Substitutions in a nanobody against a molybdopterin synthase sulfur carrier subunit

The site posed a problem of mixed chemistry: carboxylates and amides that need polar partners lay beside hydrophobic side chains that favor burial, spread over helix, strand and loop. The target was the molybdopterin synthase sulfur carrier subunit of a Myxococcales bacterium, and the binder was a nanobody. All structures and outcomes here are computed predictions, and none was checked by experiment.

Target sequence: MVEGRFGVQTPFQTLSSDSRLMGIEVLLFGPLAESFGAECLRMDYVEGMRCADLHAQLHQLRPDLSSLLDSCRWAQNHRFVSLDSLVMRTDELAVIPPVAGG

Starting nanobody: QVQLQESGGGLVQAGGSLTLSCAVSGLTFSTSNMGWFRQAPGKEREFVAAILSGSGSTYYTDSVKGRFTISRDNAKNTVFLQMNSLKPEDTAVYYCAAREFSADYSANRVDISDYWGQGTQVTVSS

A model of the two together, with the target as the first chain:
């Protein structure tokens, strides 16, 4: 099955468990982790999505962090990537703020 | 209290069109990712289409690309699925789904909740 976070289950009662498990973990570092109160967020995964989609969701969830989010770089499986990078269900994603003091 | 109500299903001849609607209440629609799933008799539920909050990007399973279009109207809290060039293989119960994200600034976290509609039947006769 290639479905995203909404899962592949019978329609009656098991639907919620697979959709919960079909998310993608996004690691947060430094001031971003402090601001979210977590070092990891489970976000929606949809096959075909790009890092830009997750970036836009973070902006919409925390508009007060917009400047910080725009200064962060995205890493995918331990490599820095552009926002155009295609996200795979099994990827490890990280949002990395700039080095303090530069 | 959250409600997702699908409508627009029915019987249609192959090659025909239908528009499904899903009216959503009781959640923060503008920050929710919305999607459509379907389940054919004897099969597991499968992803059909999604429209993401923030970016507005749309994604489709391969078998419906070019024939189905998902859209949303944030002012009406409604998501749509336009289905063109329908095939008997599209026969299924279609479910509207939402993944709501909400910030809890006092607890400094994001809350995530899943919601599903009850489904609407689409039957495509040959």
């Amino acid at each position: 099955m290639v479905e995203g976070r909404f899962g592949v289950q019978t329609p009656f009662q098991t639907l919620s468990s697979d959709s919960r498990l079909m998310g993608i973990e996004v690691l947060l570092f430094g001031p971003l982790a402090e601001s979210f109160g977590a070092e990891c967020l489970r976000m929606d995964y949809v096959e075909g999505m790009r890092c830009a989609d997750l970036h836009a969701q973070l902006h919409q969830l925390r508009p007060d962090l917009s400047s910080l989010l725009d200064s962060c770089r995205w890493a995918q499986n331990h490599r820095f990537v552009s926002l155009d990078s295609l996200v795979m269900r099994t990827d490890e994603l990280a949002v990395i703020p700039p080095v303090a003091g530069g | 209290q959250v409600q997702l109500q699908e409508s627009g299903g029915g019987l249609v001849q192959a090659g025909g069109s239908l528009t499904l609607s899903c009216a959503v209440s009781g959640l923060t629609f503008s920050t929710s990712n919305m999607g459509w799933f379907r389940q054919a008799p004897g099969k597991e539920r499968e992803f059909v289409a999604a429209i993401l909050s923030g970016s507005g990007s749309t994604y489709y399973t391969d078998s419906v690309k070019g024939r189905f279009t998902i859209s949303r109207d944030n002012a009406k809290n409604t998501v749509f699925l336009q289905m063109n060039s329908l095939k008997p293989e599209d026969t299924a119960v279609y479910y509207c789904a939402a993944r709501e994200f909400s910030a809890d600034y006092s607890a400094n976290r994001v809350d995530i909740s899943d919601y599903w509609g009850q489904g609407t039947q689409v039957t495509v006769s040959s």

Residues are numbered sequentially along each chain, without an antibody numbering scheme. At the start, the binder's CDR2 lay against target Asp53 and Gln60, while CDR3 reached target Phe36, Leu41, Asp44 and Leu61. Each mutant was made from the current lead and compared with it.

The first mutant changed aspartate 114 to glutamate in CDR3, where the aspartate had only grazed target Ser16 and Ser19. Introducing this substitution greatly increased the predicted affinity, and the mutant became the current lead. The glutamate merely brushed target Thr14, Arg20, Leu21 and Met22, but the pose shifted. Binder Phe101 gained target Met43, Asn108 gained target Glu39, and Val110 formed a backbone hydrogen bond with target Arg42 while leaving Leu61. The benefit probably came from this reseating of CDR3, since the glutamate's own contacts explained little.

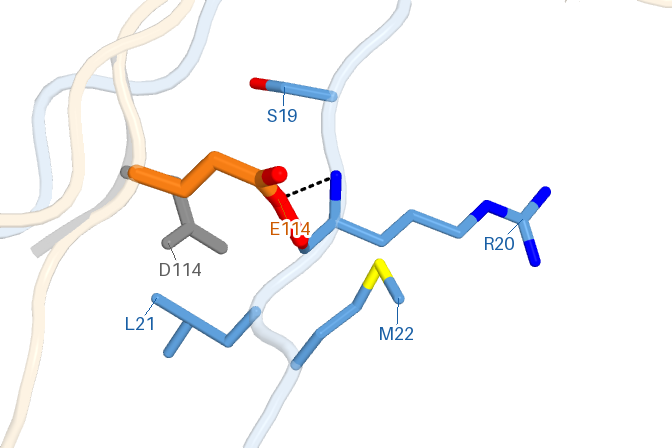
Aspartate 114 to glutamate near target Ser19, Arg20, Leu21 and Met22, with the old side chain in gray, the new one in orange and target residues in blue. Dashes in these pictures mark polar contacts in a single prediction; the text counts only contacts that most of the models share.

In CDR2, glycine 54 to arginine was paired with serine 57 to lysine. The glycine backbone had hydrogen-bonded to target Gln60, and the serine to target Asp53. With these substitutions, the binder was predicted to bind far less tightly. No reliable pose emerged. Long cationic side chains may have crowded the target helix, despite the acidic partner nearby.

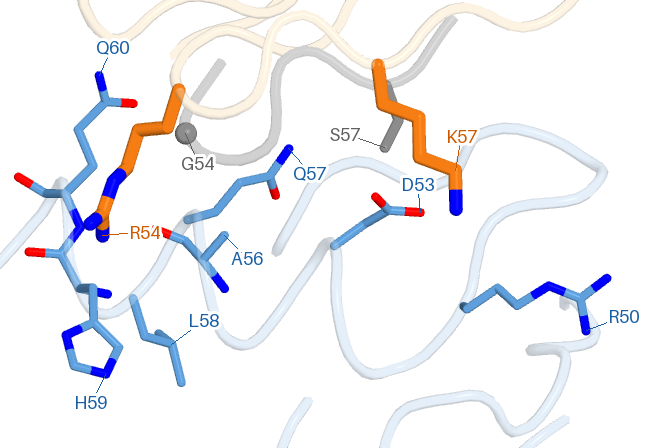
Glycine 54 to arginine and serine 57 to lysine, overlaid on the earlier pose by target Asp53, Gln57 and Gln60.

Another mutant combined tyrosine 59 to asparagine in CDR2 with serine 113 to tryptophan and tyrosine 115 to serine in CDR3. Tyr59 had covered target Val46, Gly48 and Met49 and hydrogen-bonded to target Asp53; the other two had no persistent contacts. The combination yielded a binder expected to grip far less firmly than the current lead. Its position on the target was uncertain. Losing the ring at 59 was a plausible cause, though the CDR3 changes could also have contributed.

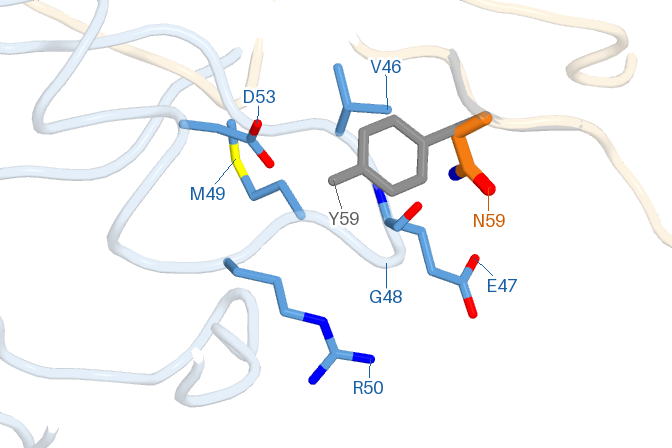
Tyrosine 59 to asparagine, overlaid on the earlier pose by target Val46, Gly48, Met49 and Asp53.

Serine 106 to arginine altered a CDR3 residue with no lasting target contact. Next to the current lead, this mutant was predicted to bind about equally well, and it was not kept. The arginine found no partner either, which probably explained the tolerance, although binder Asn108 slipped off target Glu39.

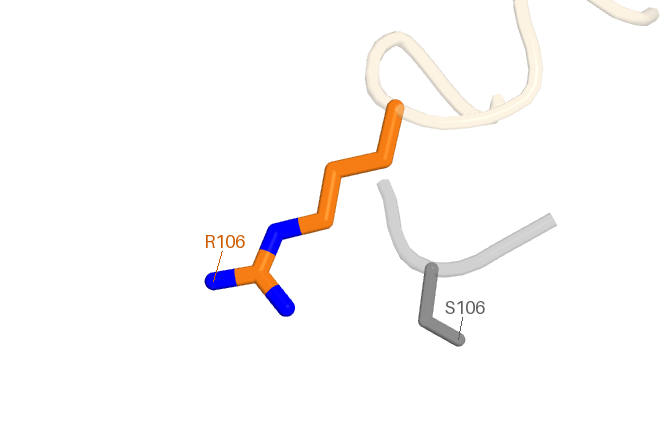
Serine 106 to arginine, with no target residue close enough to be drawn.

Glycine 54 to isoleucine, phenylalanine 101 to threonine and aspartate 111 to glutamine were made together. Gly54 had bonded to target Gln60, Phe101 had rested on target Met43, Gln57 and Leu61, and Asp111 had skimmed target Arg42. As far as predicted binding went, the set was strongly detrimental. The complex could not be modelled with confidence. A branched residue at 54 or reduced hydrophobic bulk at 101 could each have been responsible.

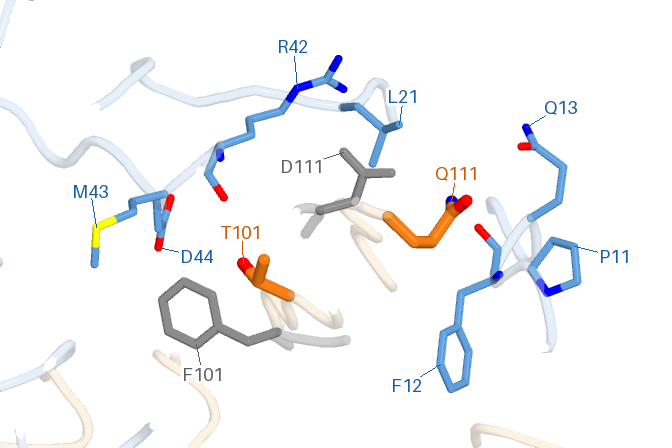
Phenylalanine 101 to threonine and aspartate 111 to glutamine, overlaid on the earlier pose by target Arg42, Met43 and Asp44.

Serine 30 to asparagine in CDR1 came with glycine 54 to valine and serine 55 to threonine. The backbones of Ser30 and Gly54 had bonded to target Gln60, and Ser55 had hydrogen-bonded to target Asp53. The computed effect was highly unfavorable for binding. No dependable pose was found. Valine and threonine both branch next to the backbone, which may have strained the CDR2 turn.

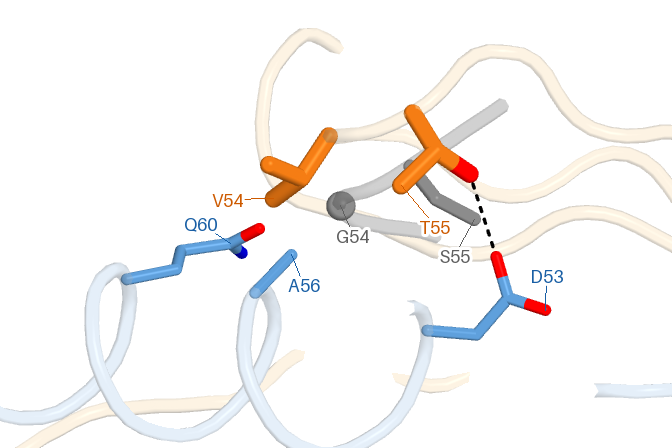
Glycine 54 to valine and serine 55 to threonine beside target Asp53, Ala56 and Gln60.

Aspartate 111 to glutamate lengthened a side chain in marginal contact with target Arg42. Introducing it decreased the predicted affinity. The glutamate grazed target Phe6 instead. In the shifted pose, binder Phe101 gained target Asp44 and Tyr105 gained target Arg62, while Asn108 lost target Glu39. With charge conserved, the extra length presumably unsettled the loop.

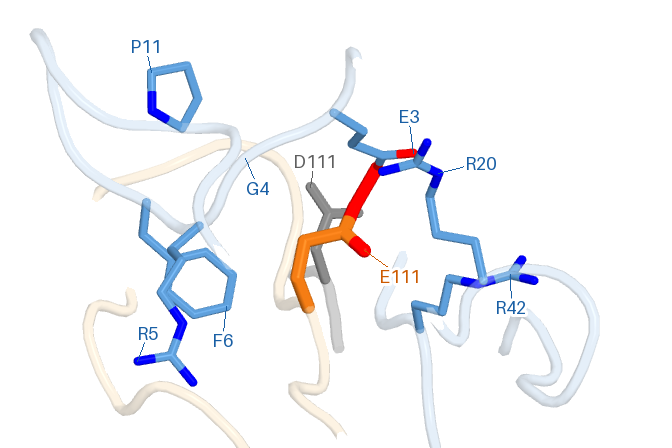
Aspartate 111 to glutamate near target Phe6 and Arg42.

A CDR3 mutant carried arginine 99 to leucine, asparagine 108 to phenylalanine and valine 110 to leucine. Arg99 had formed a salt bridge with target Asp44, Asn108 had bonded to the backbone of target Glu39, and Val110 had lain against target Leu41. With these changes, the binder appeared in the model to bind much less tightly. It had no well-defined pose. The nonpolar replacements at 99 and 108 could not supply the former polar interactions, a likely but unisolated cause.

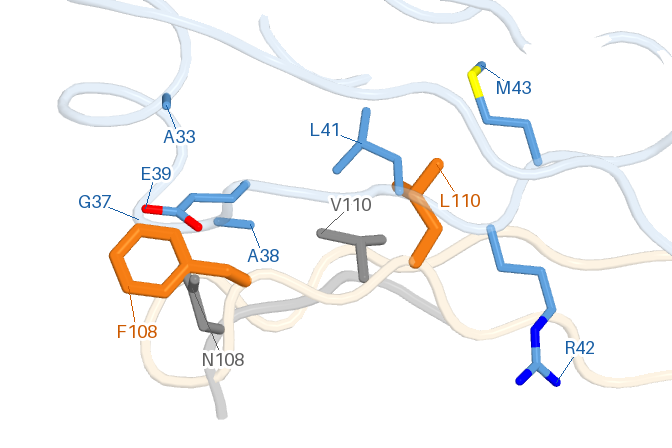
Valine 110 to leucine and asparagine 108 to phenylalanine, overlaid on the earlier pose by target Ala38, Glu39, Leu41 and Arg42.

Valine 110 to tryptophan was then paired with isoleucine 112 to leucine. Val110 had contacted target Leu41 and the Arg42 backbone, and Ile112 had lain along target Arg42, Met43 and Asp44. The pair yielded a binder predicted to grip more firmly, which became the current lead. Trp110 spread across target Phe36, Leu41, Leu61 and Arg62 and hydrogen-bonded to the Phe36 backbone, while Leu112 met target Leu21 and Asp44. An indole offers both a broad nonpolar face and a hydrogen-bond donor, which seemed to suit this patch, though the two substitutions shared the credit.

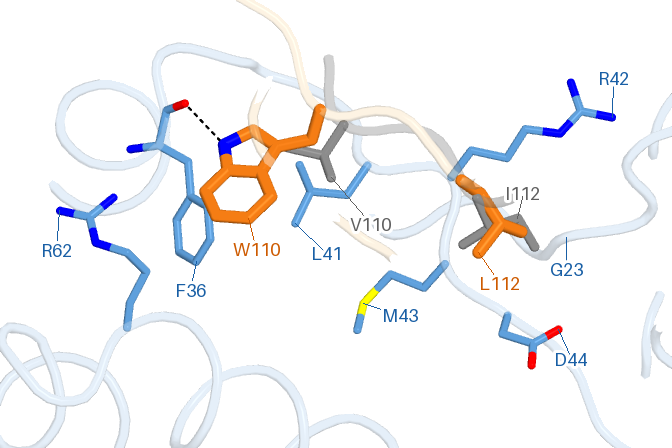
Isoleucine 112 to leucine and valine 110 to tryptophan among target Phe36, Leu41, Arg42, Asp44 and Arg62.

Leucine 52 to valine, serine 53 to alanine and alanine 97 to proline followed. Leu52 had touched target Val46, Met49 and Asp53, Ser53 had hydrogen-bonded to target Gln57 and Gln60, and Ala97 had no regular contact. Next to the current lead, the mutant was predicted to bind far worse. Val52 no longer reached target Met49, Ala53 lacked the bonding hydroxyl, and binder Ala50 and Tyr59 left target Val46. These losses probably mattered, although Pro97, still out of contact, might also have distorted the base of CDR3.

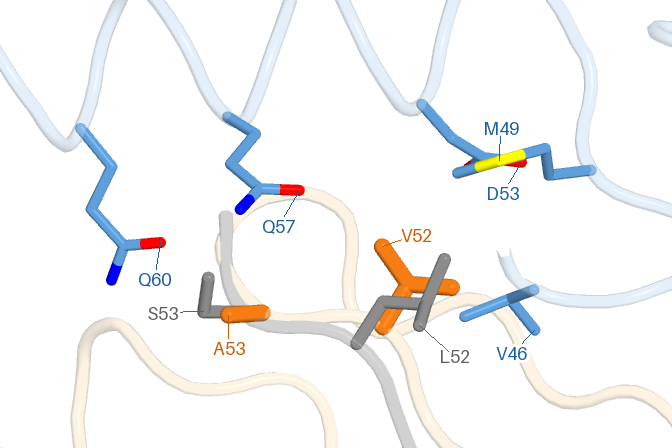
Leucine 52 to valine and serine 53 to alanine facing target Val46, Met49, Asp53, Gln57 and Gln60.

Tryptophan 110 to leucine replaced the ring that lay on target Phe36, Leu41, Leu61 and Arg62. For predicted binding, the substitution was detrimental. Leucine kept only target Leu41 and lost the bond to the Phe36 backbone. This single change showed tryptophan to be preferred over leucine, probably for its reach and its ring NH.

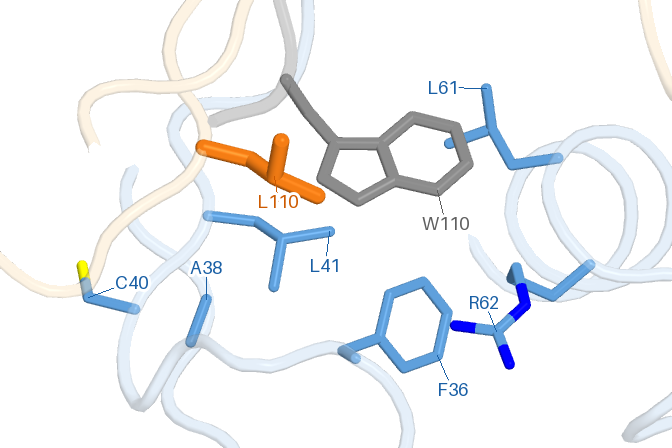
Tryptophan 110 to leucine beside target Phe36, Leu41, Leu61 and Arg62.

Asparagine 33 to aspartate in CDR1 was combined with arginine 99 to histidine and glutamate 114 to arginine. Asn33 and Arg99 had both engaged target Asp44, and Glu114 had rested on target Leu21. The modelled effect was very unfavorable for binding, and no trustworthy pose resulted. Placing a carboxylate near target Asp44 while removing its cationic partner plausibly caused repulsion, but the charge reversal at 114 could have contributed too.

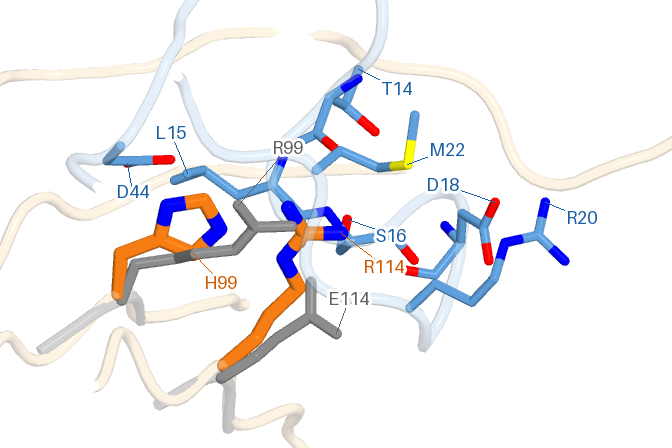
Arginine 99 to histidine and glutamate 114 to arginine, overlaid on the earlier pose by target Arg20, Met22 and Asp44.

Tyrosine 59 to phenylalanine was made with glutamate 100 to threonine and phenylalanine 101 to leucine. Tyr59 had covered target Val46, Gly48 and Met49 and bonded to target Asp53. Glu100 had no stable contact, and Phe101 had touched target Leu41, Arg42, Met43 and Leu61. Introducing the three increased the predicted affinity, and this mutant became the current lead. Phe59 kept the ring contacts without the hydrogen bond, Thr100 stayed clear of the target, and Leu101 retained only target Met43. Binder Tyr105 gained target Gly37, and Asn108 formed a backbone hydrogen bond with target Glu39. A better-seated CDR3 may have outweighed the losses, but no single substitution could be credited.

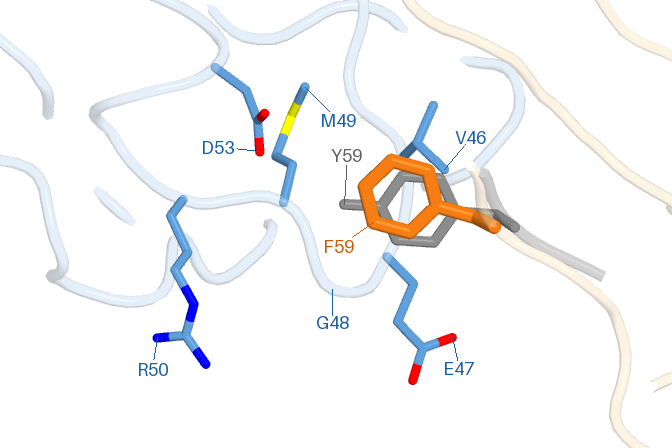
Tyrosine 59 to phenylalanine against target Val46, Gly48, Met49 and Asp53.

Aspartate 111 to isoleucine was paired with glutamate 114 to aspartate. Asp111 had just reached target Arg42, and Glu114 by now had no consistent contact. With both changes, the binder was expected to bind less tightly. Ile111 found no partner and Asp114 met target Met22, while CDR3 lost its contacts with target Gly37, Glu39 (the backbone bond) and, through Leu101, Met43. This agreed with the earlier single changes at both positions, suggesting that they influenced how the loop sat.

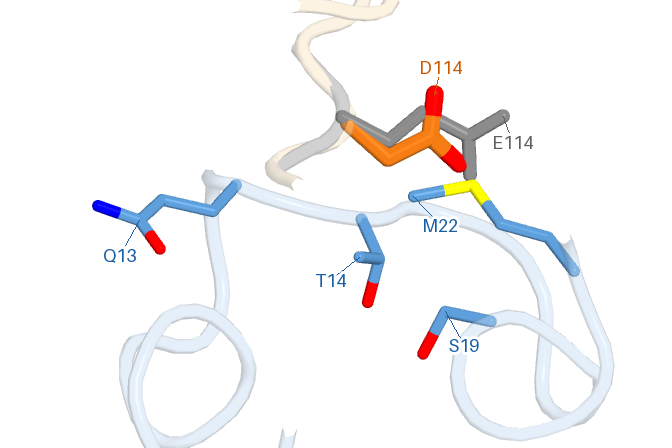
Glutamate 114 to aspartate near target Thr14, Ser19 and Met22.

Arginine 109 to glutamate reversed the charge of a CDR3 residue lying against target Cys40. It yielded a binder predicted to grip about as firmly as the current lead, which stayed in place. Glu109 made no sustained contact, and binder Leu52 gained target Val46. CDR3 lost much the same contacts as in the previous mutant, so those losses alone could not explain either result.

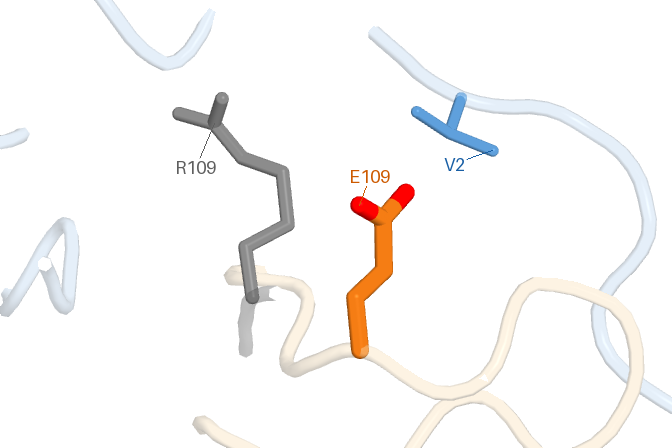
Arginine 109 to glutamate, shown with target Val2.

Glycine 54 to tyrosine added a ring where the glycine had lightly touched target Ala56 and Gln60. Next to the current lead, this mutant was computed to bind far worse. Tyr54 lay against target Gln60, and neighboring bonds rearranged: binder Ser30 lost Gln60, Thr31 gained it, and Ser53 switched to it from target Gln57. Every mutant replacing Gly54 had fared much worse, and this one isolated the position. The turn probably needed glycine's small size or backbone freedom.

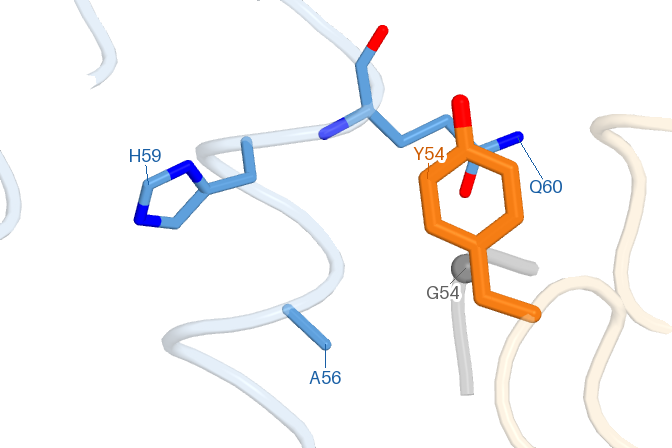
Glycine 54 to tyrosine beside target Ala56, His59 and Gln60.

Serine 53 to leucine replaced a residue that hydrogen-bonded to target Gln57. As far as predicted binding went, it was detrimental. Leu53 leaned on target Gln60, binder Thr31 lost its packing there, and CDR3 gave up some contacts. Nonpolar bulk apparently could not make up for a hydroxyl facing the target's glutamines.

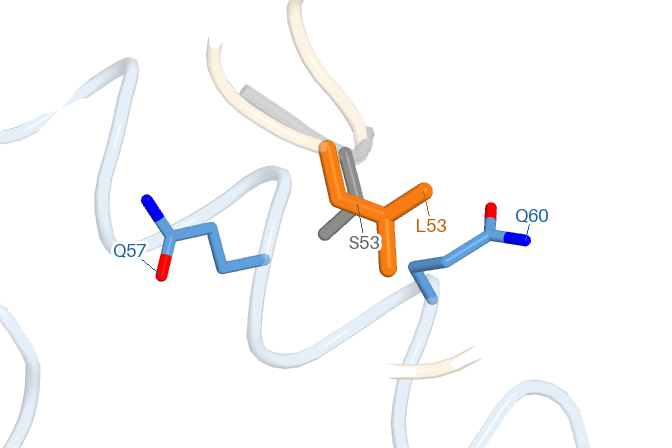
Serine 53 to leucine beside target Gln57 and Gln60.

The best design overall carried tyrosine 59 to phenylalanine, glutamate 100 to threonine, phenylalanine 101 to leucine, valine 110 to tryptophan, isoleucine 112 to leucine and aspartate 114 to glutamate. It was predicted to bind far better than the starting nanobody, with a confidently modelled interface.

Final nanobody: QVQLQESGGGLVQAGGSLTLSCAVSGLTFSTSNMGWFRQAPGKEREFVAAILSGSGSTFYTDSVKGRFTISRDNAKNTVFLQMNSLKPEDTAVYYCAARTLSADYSANRWDLSEYWGQGTQVTVSS

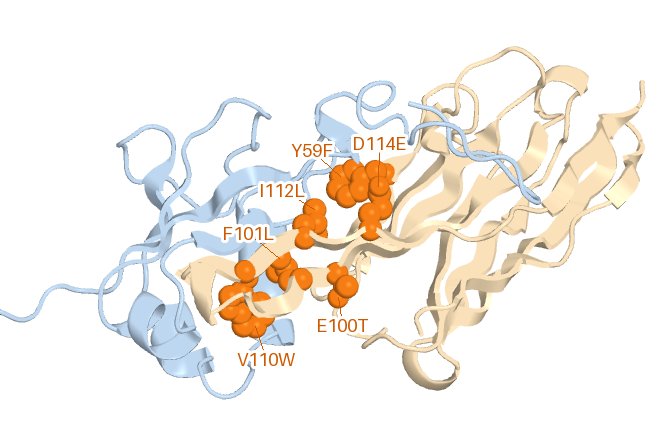
The final complex, with the target in pale blue, the binder in pale orange and side chains that differ from the start as orange spheres.

Along the target helix bearing Asp53, Gln57 and Gln60, the predictions favored small binder residues: glycine at 54 and hydrogen-bonding serines at 53, 55 and 57, supported by Ser30 and Thr31. The target loop from Val46 to Met49 suited an aromatic ring at 59, whose hydroxyl was dispensable. Target Asp44 was best served by Arg99 and Asn33, although these were only changed alongside other residues. In CDR3, the predictions favored tryptophan at 110 against target Phe36 and Leu41, hydrophobic side chains at 101 and 112 along the Met43 strand, and Asn108 beside target Glu39. Aspartate at 111 and glutamate at 114 were preferred despite little direct contact, while 106 and 109 tolerated changes of charge. The predictions argued against bulk at 53 or 54, replacing the indole at 110 with leucine, and combinations that removed the ring at 59 or the polar partners of target Asp44.